# A nanobody against a DUF1353 domain-containing protein

The target is a DUF1353 domain-containing protein from Lentisphaerota, possibly a single domain of it, with the sequence: MKIDVHKEDDRGNVYTLLEPLEYMGLTIPAGFESDGASVPRFFWQLVFPPGDSKALHAAFVHDYIYRTHPAGWTRADADKAFRELLIAGGIPARRANLAYYGVRWFGGGSWKEGKK

The starting binder is a 125-residue nanobody: QVQLQESGGGLVQAGGSLRLSCAASGRTSSIIVVGWFRQAPGKEREFVATIRWSDGSTYYTDSVKGRFTISRDNAKNTVYLQMNSLKPDDTAVYYCAALTLEFLSSSDYDYAAYWGQGTQVTVSS

In silico complex, binder last:
Amino acid sequence: MKIDVHKEDDRGNVYTLLEPLEYMGLTIPAGFESDGASVPRFFWQLVFPPGDSKALHAAFVHDYIYRTHPAGWTRADADKAFRELLIAGGIPARRANLAYYGVRWFGGGSWKEGKK
Amino acid sequence: QVQLQESGGGLVQAGGSLRLSCAASGRTSSIIVVGWFRQAPGKEREFVATIRWSDGSTYYTDSVKGRFTISRDNAKNTVYLQMNSLKPDDTAVYYCAALTLEFLSSSDYDYAAYWGQGTQVTVSS
Repeated sequence: MKIDVHKEDDRGNVYTLLEPLEYMGLTIPAGFESDGASVPRFFWQLVFPPGDSKALHAAFVHDYIYRTHPAGWTRADADKAFRELLIAGGIPARRANLAYYGVRWFGGGSWKEGKK
Repeated sequence: QVQLQESGGGLVQAGGSLRLSCAASGRTSSIIVVGWFRQAPGKEREFVATIRWSDGSTYYTDSVKGRFTISRDNAKNTVYLQMNSLKPDDTAVYYCAALTLEFLSSSDYDYAAYWGQGTQVTVSS
């Protein structure tokens, strides 16, 4: 996965996908931006900071699904995929499980703000 | 295992205040966070506020910021939600929830969520 990193004023790092990312029939386009965080800042000390290289694949997929509501994907599906992709990226399973609870409990607002 | 008991709900006029309590018992040392959620009739349960057990850090949904305050009393294992400037839209059943660390064996653990039974808050116009 090839990405570009740049800082925006008070937002911190922004990660931009340099080539399309394929996942389970989804194509995340090049140019898609993520702040590398899928859980609230409140939860970062419990799991991992935004932009952790092991978590970026999971973050791009999760953010894409949350923002675009692709056909056949529920919020629950996205949150389960997030956990699995964190583990596949090398995040210890216990931290991935905690991150999963983070998005399950607190992600509803971000989901509602996304395209339906 | 953890048991949660909510109290403090009731009927209040718009602009008024209520304080909800969530008393935790059982293996309270396993608690990582406690949160308040609410569910209005015909709607999905939604997050309101949470407090981290280790350091007292708090996080709120946007619609309650500046009006609601979550706090805890470590000596009593009790979490409070102070609700000020109440609006009719705050009418809901309020639930307390705890996320805990559960050991499955000496080398394995997982996380579990425990929920209270809920307390009704009704805000009249």

Residues are numbered sequentially along each chain, not by an antibody scheme. All structures and binding outcomes described here come from computation, and none has been measured.

The site is mostly helical. The nanobody's CDR1 and CDR2 meet a hydrophobic patch formed by the target's P40, F42, F43 and L46, with Q45 as a polar partner. CDR3 lies along the target's R94, N97, L98, Y101 and W105, while framework phenylalanines cover target W105 and F106. Each step edits the best design so far, called the parent, and is compared with it.

## CDR1 and CDR3 at the aromatic patch

The first step makes two CDR3 edits, L to V at position 99 and S to K at position 107. The leucine packs against the target's F43, Y101 and W105, whereas the serine has no lasting contact. Predicted binding is weaker, and the parent stays. The variant cannot be placed on the target with confidence. Valine may be too short to reach the aromatic rings, although the lysine could also contribute.

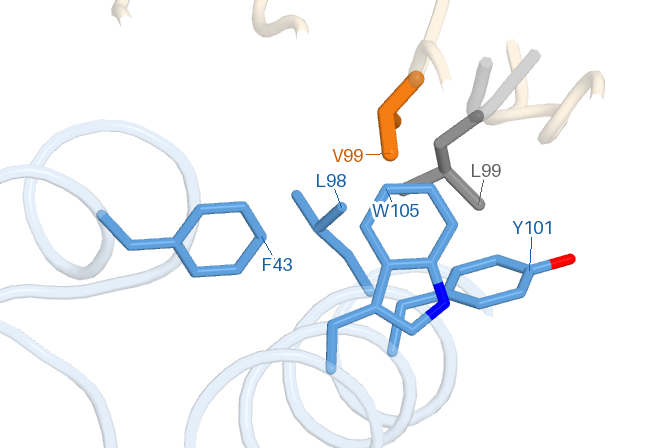
The edit L to V at position 99 beside target F43, L98, Y101 and W105, with the old side chain gray, the new one orange and target residues blue. These views use one predicted model apiece and draw its polar contacts as dashes; some don't hold up in repeat predictions, and the text doesn't count them.

The next edit is V to L at position 33 in CDR1, where the valine rests on target F42. This variant is predicted to bind better and becomes the parent. The leucine packs against target F43. Its extra carbon probably lets it reach further into the aromatic patch while keeping the contact nonpolar.

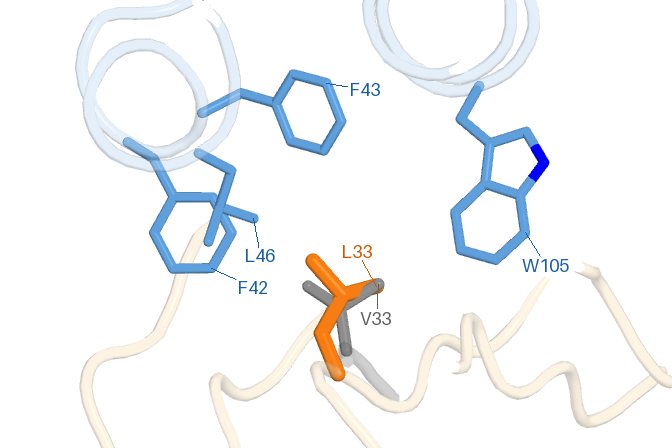
The edit V to L at position 33, with target F42, F43, L46 and W105.

Back in CDR3, A to S at position 98 accompanies L to G at position 99. The alanine only grazes target W105, and the leucine in this parent lies against target Y101 and W105. The pair is computed to be strongly unfavorable and is discarded. No reliable binding pose emerges. Glycine removes the side chain altogether and loosens the backbone, which plausibly leaves the rings uncovered, though the serine's share is unknown.

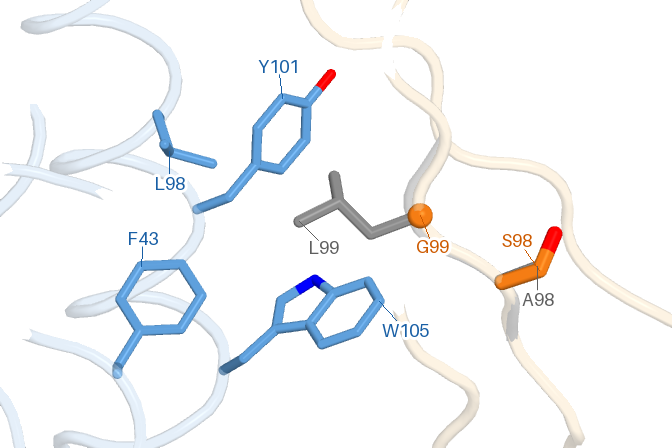
The edits L to G at position 99 and A to S at position 98, laid onto the parent's pose, with target F43, L98, Y101 and W105.

Another step combines L to Y at position 33 with L to F at position 99. The first leucine touches target F43, and the second target Y101 and W105. Predicted binding is much weaker, so both leucines remain. The pose is again uncertain. Two rigid rings may crowd a space already lined with aromatic side chains. Smaller and larger replacements for binder L99 thus both accompany losses, suggesting a close fit, but none is tested alone.

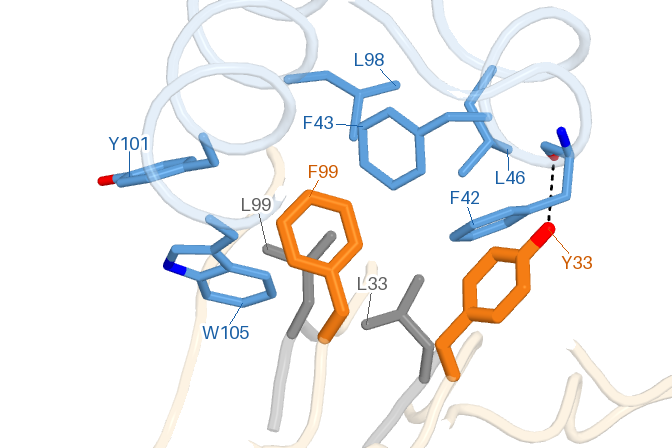
The edits L to F at position 99 and L to Y at position 33, with target F42, F43, L46, L98, Y101 and W105.

## CDR2 around target F42

In CDR2, the edit T to V at position 58 replaces a threonine that brushes target F42. It is predicted to be harmless but brings no gain, and the parent is kept. Valine makes the same glancing contact. The two side chains are similar in shape, and the hydroxyl appears to matter little here.

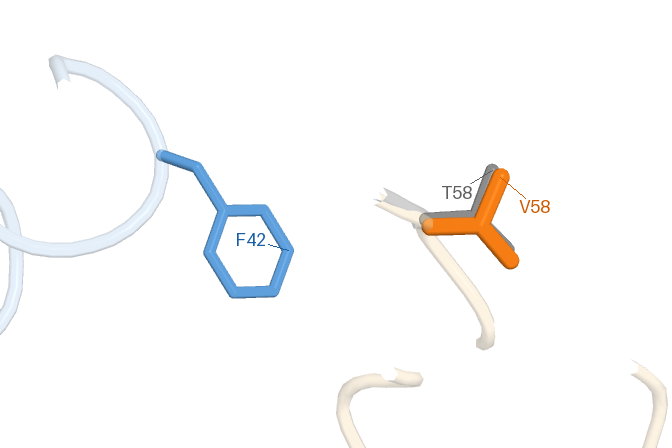
The edit T to V at position 58, with target F42.

The following step pairs R to N at position 52 with S to Y at position 57. The arginine packs on target F42 and forms hydrogen bonds to that residue's backbone and to target Q45. The serine hardly reaches F42. Predicted binding is about the same, and neither edit is adopted. The asparagine has no steady contact and binder Y59 loses its packing on target F106, but the new tyrosine lies against F42. Its ring may make up for what the arginine supplied.

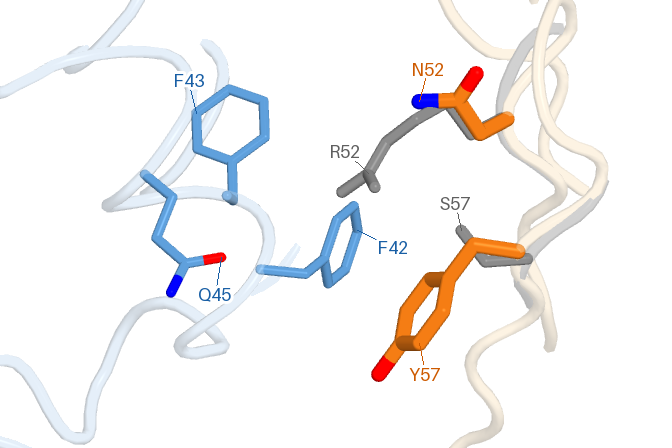
The edits R to N at position 52 and S to Y at position 57, with target F42, F43 and Q45.

Next, I to Y at position 51 is tried with R to V at position 52. The isoleucine has no steady contact, while the arginine holds target F42 and Q45 as before. The combination is predicted to be harmful and is dropped. The tyrosine finds no partner, and valine packs on F42 without the hydrogen bonds. Binder Y59 again leaves target F106, although binder D108 gains a salt bridge to target R94. The missing hydrogen bonds are a likely cost, but a bulky tyrosine could also disturb the loop.

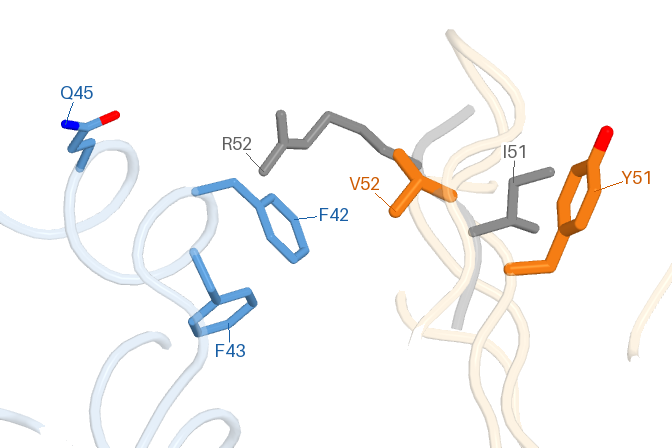
The edits R to V at position 52 and I to Y at position 51, with target F42, F43 and Q45.

The edit R to N at position 52 returns, now with Y to F at position 59. Beside the arginine's contacts with target F42 and Q45, the tyrosine spans target P40, F42 and F106. This variant is predicted to bind worse, leaving the parent in place. Asparagine again makes no lasting contact, and phenylalanine keeps P40 and F42 but not F106. That contact also disappears in the two preceding steps, so its loss need not reflect the missing hydroxyl. One reading is that the arginine's absence now shows because no tyrosine at binder position 57 compensates.

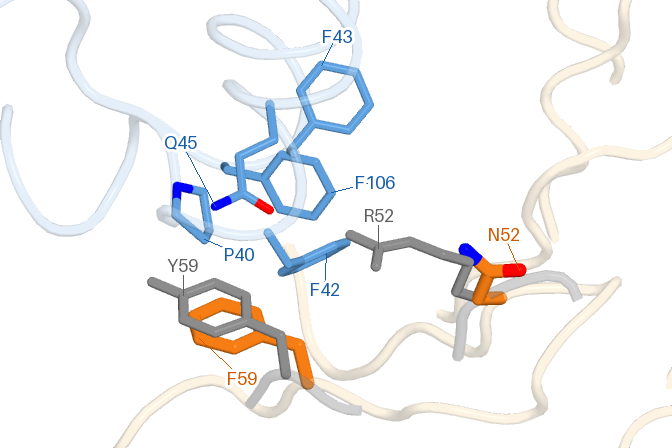
The edits Y to F at position 59 and R to N at position 52, with target P40, F42, F43, Q45 and F106.

## The margins of the interface

One step joins I to V at position 32 in CDR1 with S to I at position 57 in CDR2. The original isoleucine packs on target L46, and the serine skims target F42. The pair is computed to be roughly neutral and is not carried forward. The shorter valine only just reaches L46, and the new isoleucine has no steady contact. These edge contacts seem to contribute little.

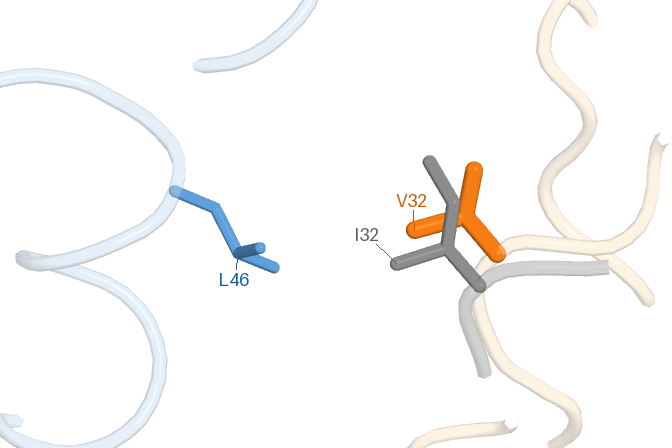
The edit I to V at position 32, with target L46.

The CDR3 edit S to G at position 106 concerns a serine with no regular target partner. Predicted binding is essentially unchanged, and so is the parent. Glycine makes no steady contact either, and the loop apparently tolerates the added flexibility.

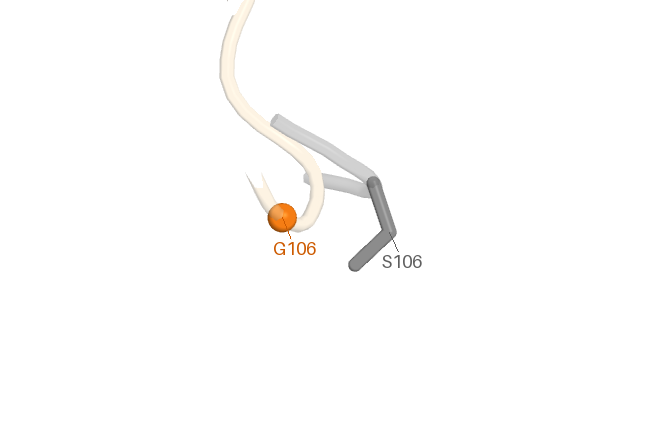
The edit S to G at position 106, with the old binder laid onto the new pose and no target residue close enough to draw.

Then come S to D at position 30 in CDR1 and L to Y at position 104 in CDR3, neither of which starts with a steady target contact. Together they are predicted to be helpful, and both enter the new parent. The new side chains also lack steady contacts, but binder Y109 gains a backbone hydrogen bond to target R94. A shift in the loop is possible, yet the contacts do not show how the gain arises or which edit produces it.

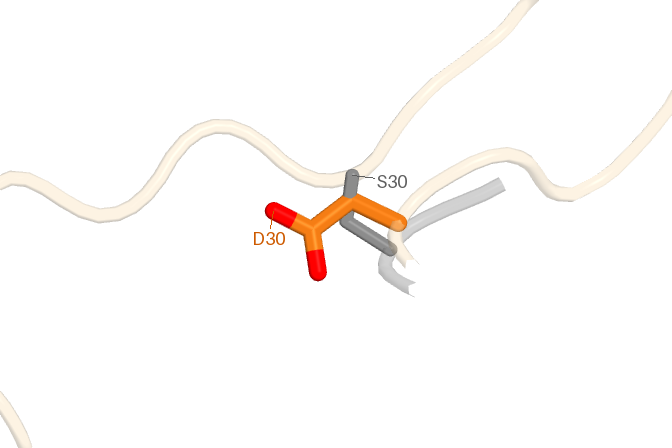
The edit S to D at position 30, with no target residue close enough to draw.

## CDR3 from target R94 to W105, and the CDR2 flank

The edit D to N at position 110 alters an aspartate that forms a hydrogen bond with target N97. It is computed to be unfavorable, and the aspartate stays. Asparagine keeps the hydrogen bond, so the contacts alone do not explain the loss. Because the edit preserves size but removes charge, attraction to nearby target R94 is a reasonable explanation.

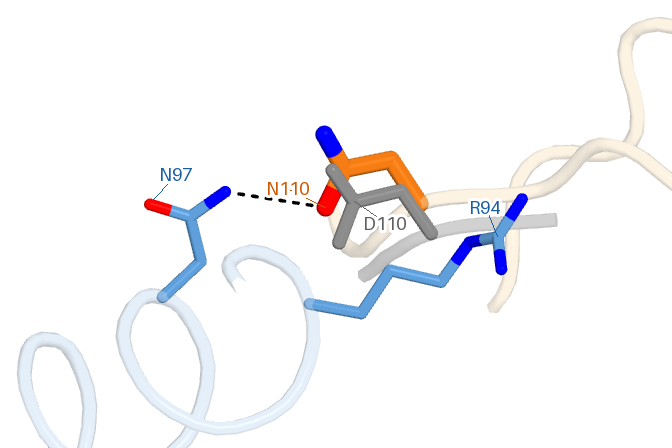
The edit D to N at position 110, with target R94 and N97.

Also in CDR3, L to I at position 101 is combined with A to D at position 113. The leucine has no steady contact, and the alanine packs on target Y101. Predicted binding is stronger, and this variant becomes the parent. The isoleucine remains without a partner, while the aspartate packs on target Y101 and W105 and forms a hydrogen bond with W105. Binder Y111 also gains a backbone hydrogen bond to target N97. A carboxylate is a good acceptor for tryptophan's ring NH, which makes the aspartate the likelier contributor, though it is not isolated.

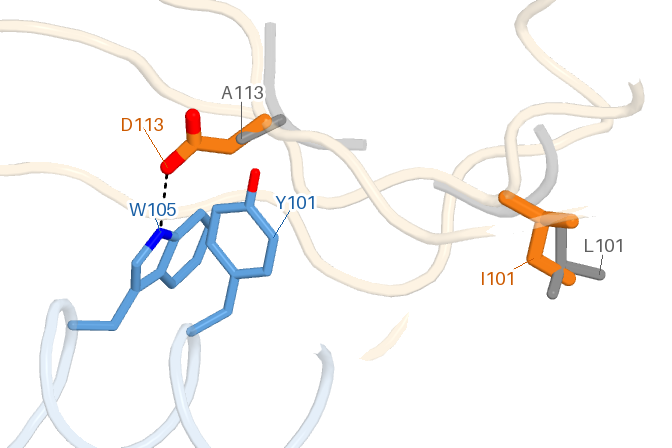
The edits A to D at position 113 and L to I at position 101, with target Y101 and W105.

The next step couples R to T at position 52 with D to E at position 113. The arginine engages target F42 and Q45, and the aspartate target Y101 and W105. The resulting design is predicted to bind worse and is set aside. Threonine packs on F42 without hydrogen bonds, and glutamate keeps its bond to W105 but no longer packs on it. Binder I32 also loses target L46, and binder L33 and T50 lose target F42. Either the shorter residue in CDR2 or the longer acid in CDR3 could unsettle the fit.

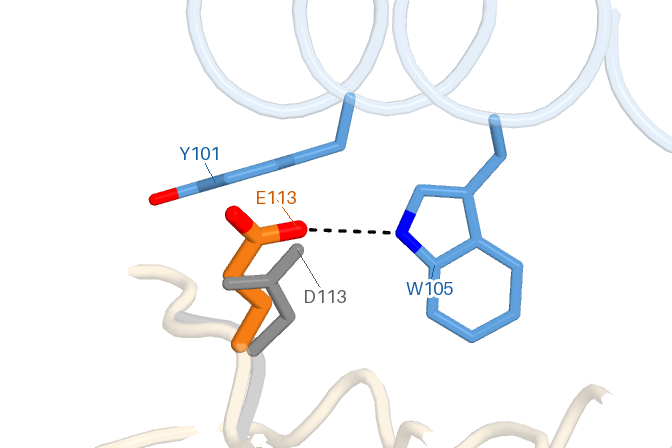
The edit D to E at position 113, with target Y101 and W105.

The edit Y to A at position 59 removes the CDR2 ring that spans target P40, F42 and F106. It is predicted to be harmful, and the tyrosine is retained. Alanine reaches only F42. Binder I32 loses target L46, binder L33 loses target F42, and binder R52 loses its hydrogen bond to the F42 backbone. The ring probably both covers hydrophobic surface and steadies the neighboring contacts.

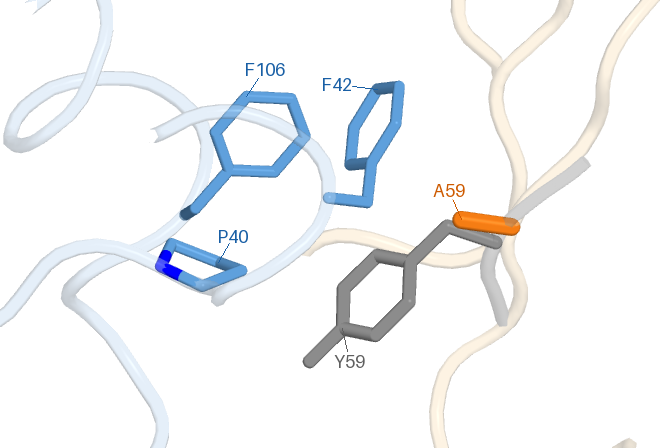
The edit Y to A at position 59, with target P40, F42 and F106.

## What the target asks of a binder

The best design overall carries S to D at position 30, V to L at position 33, L to I at position 101, L to Y at position 104 and A to D at position 113. It is predicted to bind far better than the starting nanobody, and its interface is modelled with confidence.

Its sequence is: QVQLQESGGGLVQAGGSLRLSCAASGRTSDIILVGWFRQAPGKEREFVATIRWSDGSTYYTDSVKGRFTISRDNAKNTVYLQMNSLKPDDTAVYYCAALTIEFYSSSDYDYADYWGQGTQVTVSS

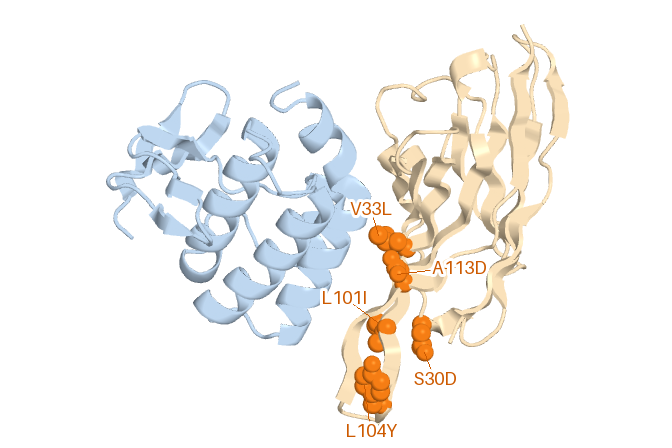
The whole final complex, with the target pale blue, the binder pale orange and side chains that differ from the start as orange spheres.

The predictions favor medium-sized aliphatic side chains against the target's aromatic center. Binder L33 ends up touching target F42, F43, W105 and F106, and binder L99 lies on target F43, Y101 and W105. Around them, binder F37, F47, T50 and A97 add packing, and binder E46 forms a salt bridge with target K112, although these positions are never varied.

In CDR2, the predictions favor a large ring at position 59, where tyrosine covers target P40, F42 and F106. They also favor arginine at position 52, which combines packing with hydrogen bonds. In CDR3, they favor aspartate at position 110 beside target N97 and, less certainly, at position 113 beside target W105. Binder D108, Y109 and Y111 complete this side of the interface along target R94, N97, L98 and Y101.

The computed outcomes argue against shrinking binder L99, introducing rings at positions 33 and 99 together, neutralizing D110 or cutting Y59 back to alanine. Replacing binder R52 is predicted to be harmless only alongside tyrosine at position 57. Binder positions 32, 57, 58 and 106 appear tolerant of the replacements tried.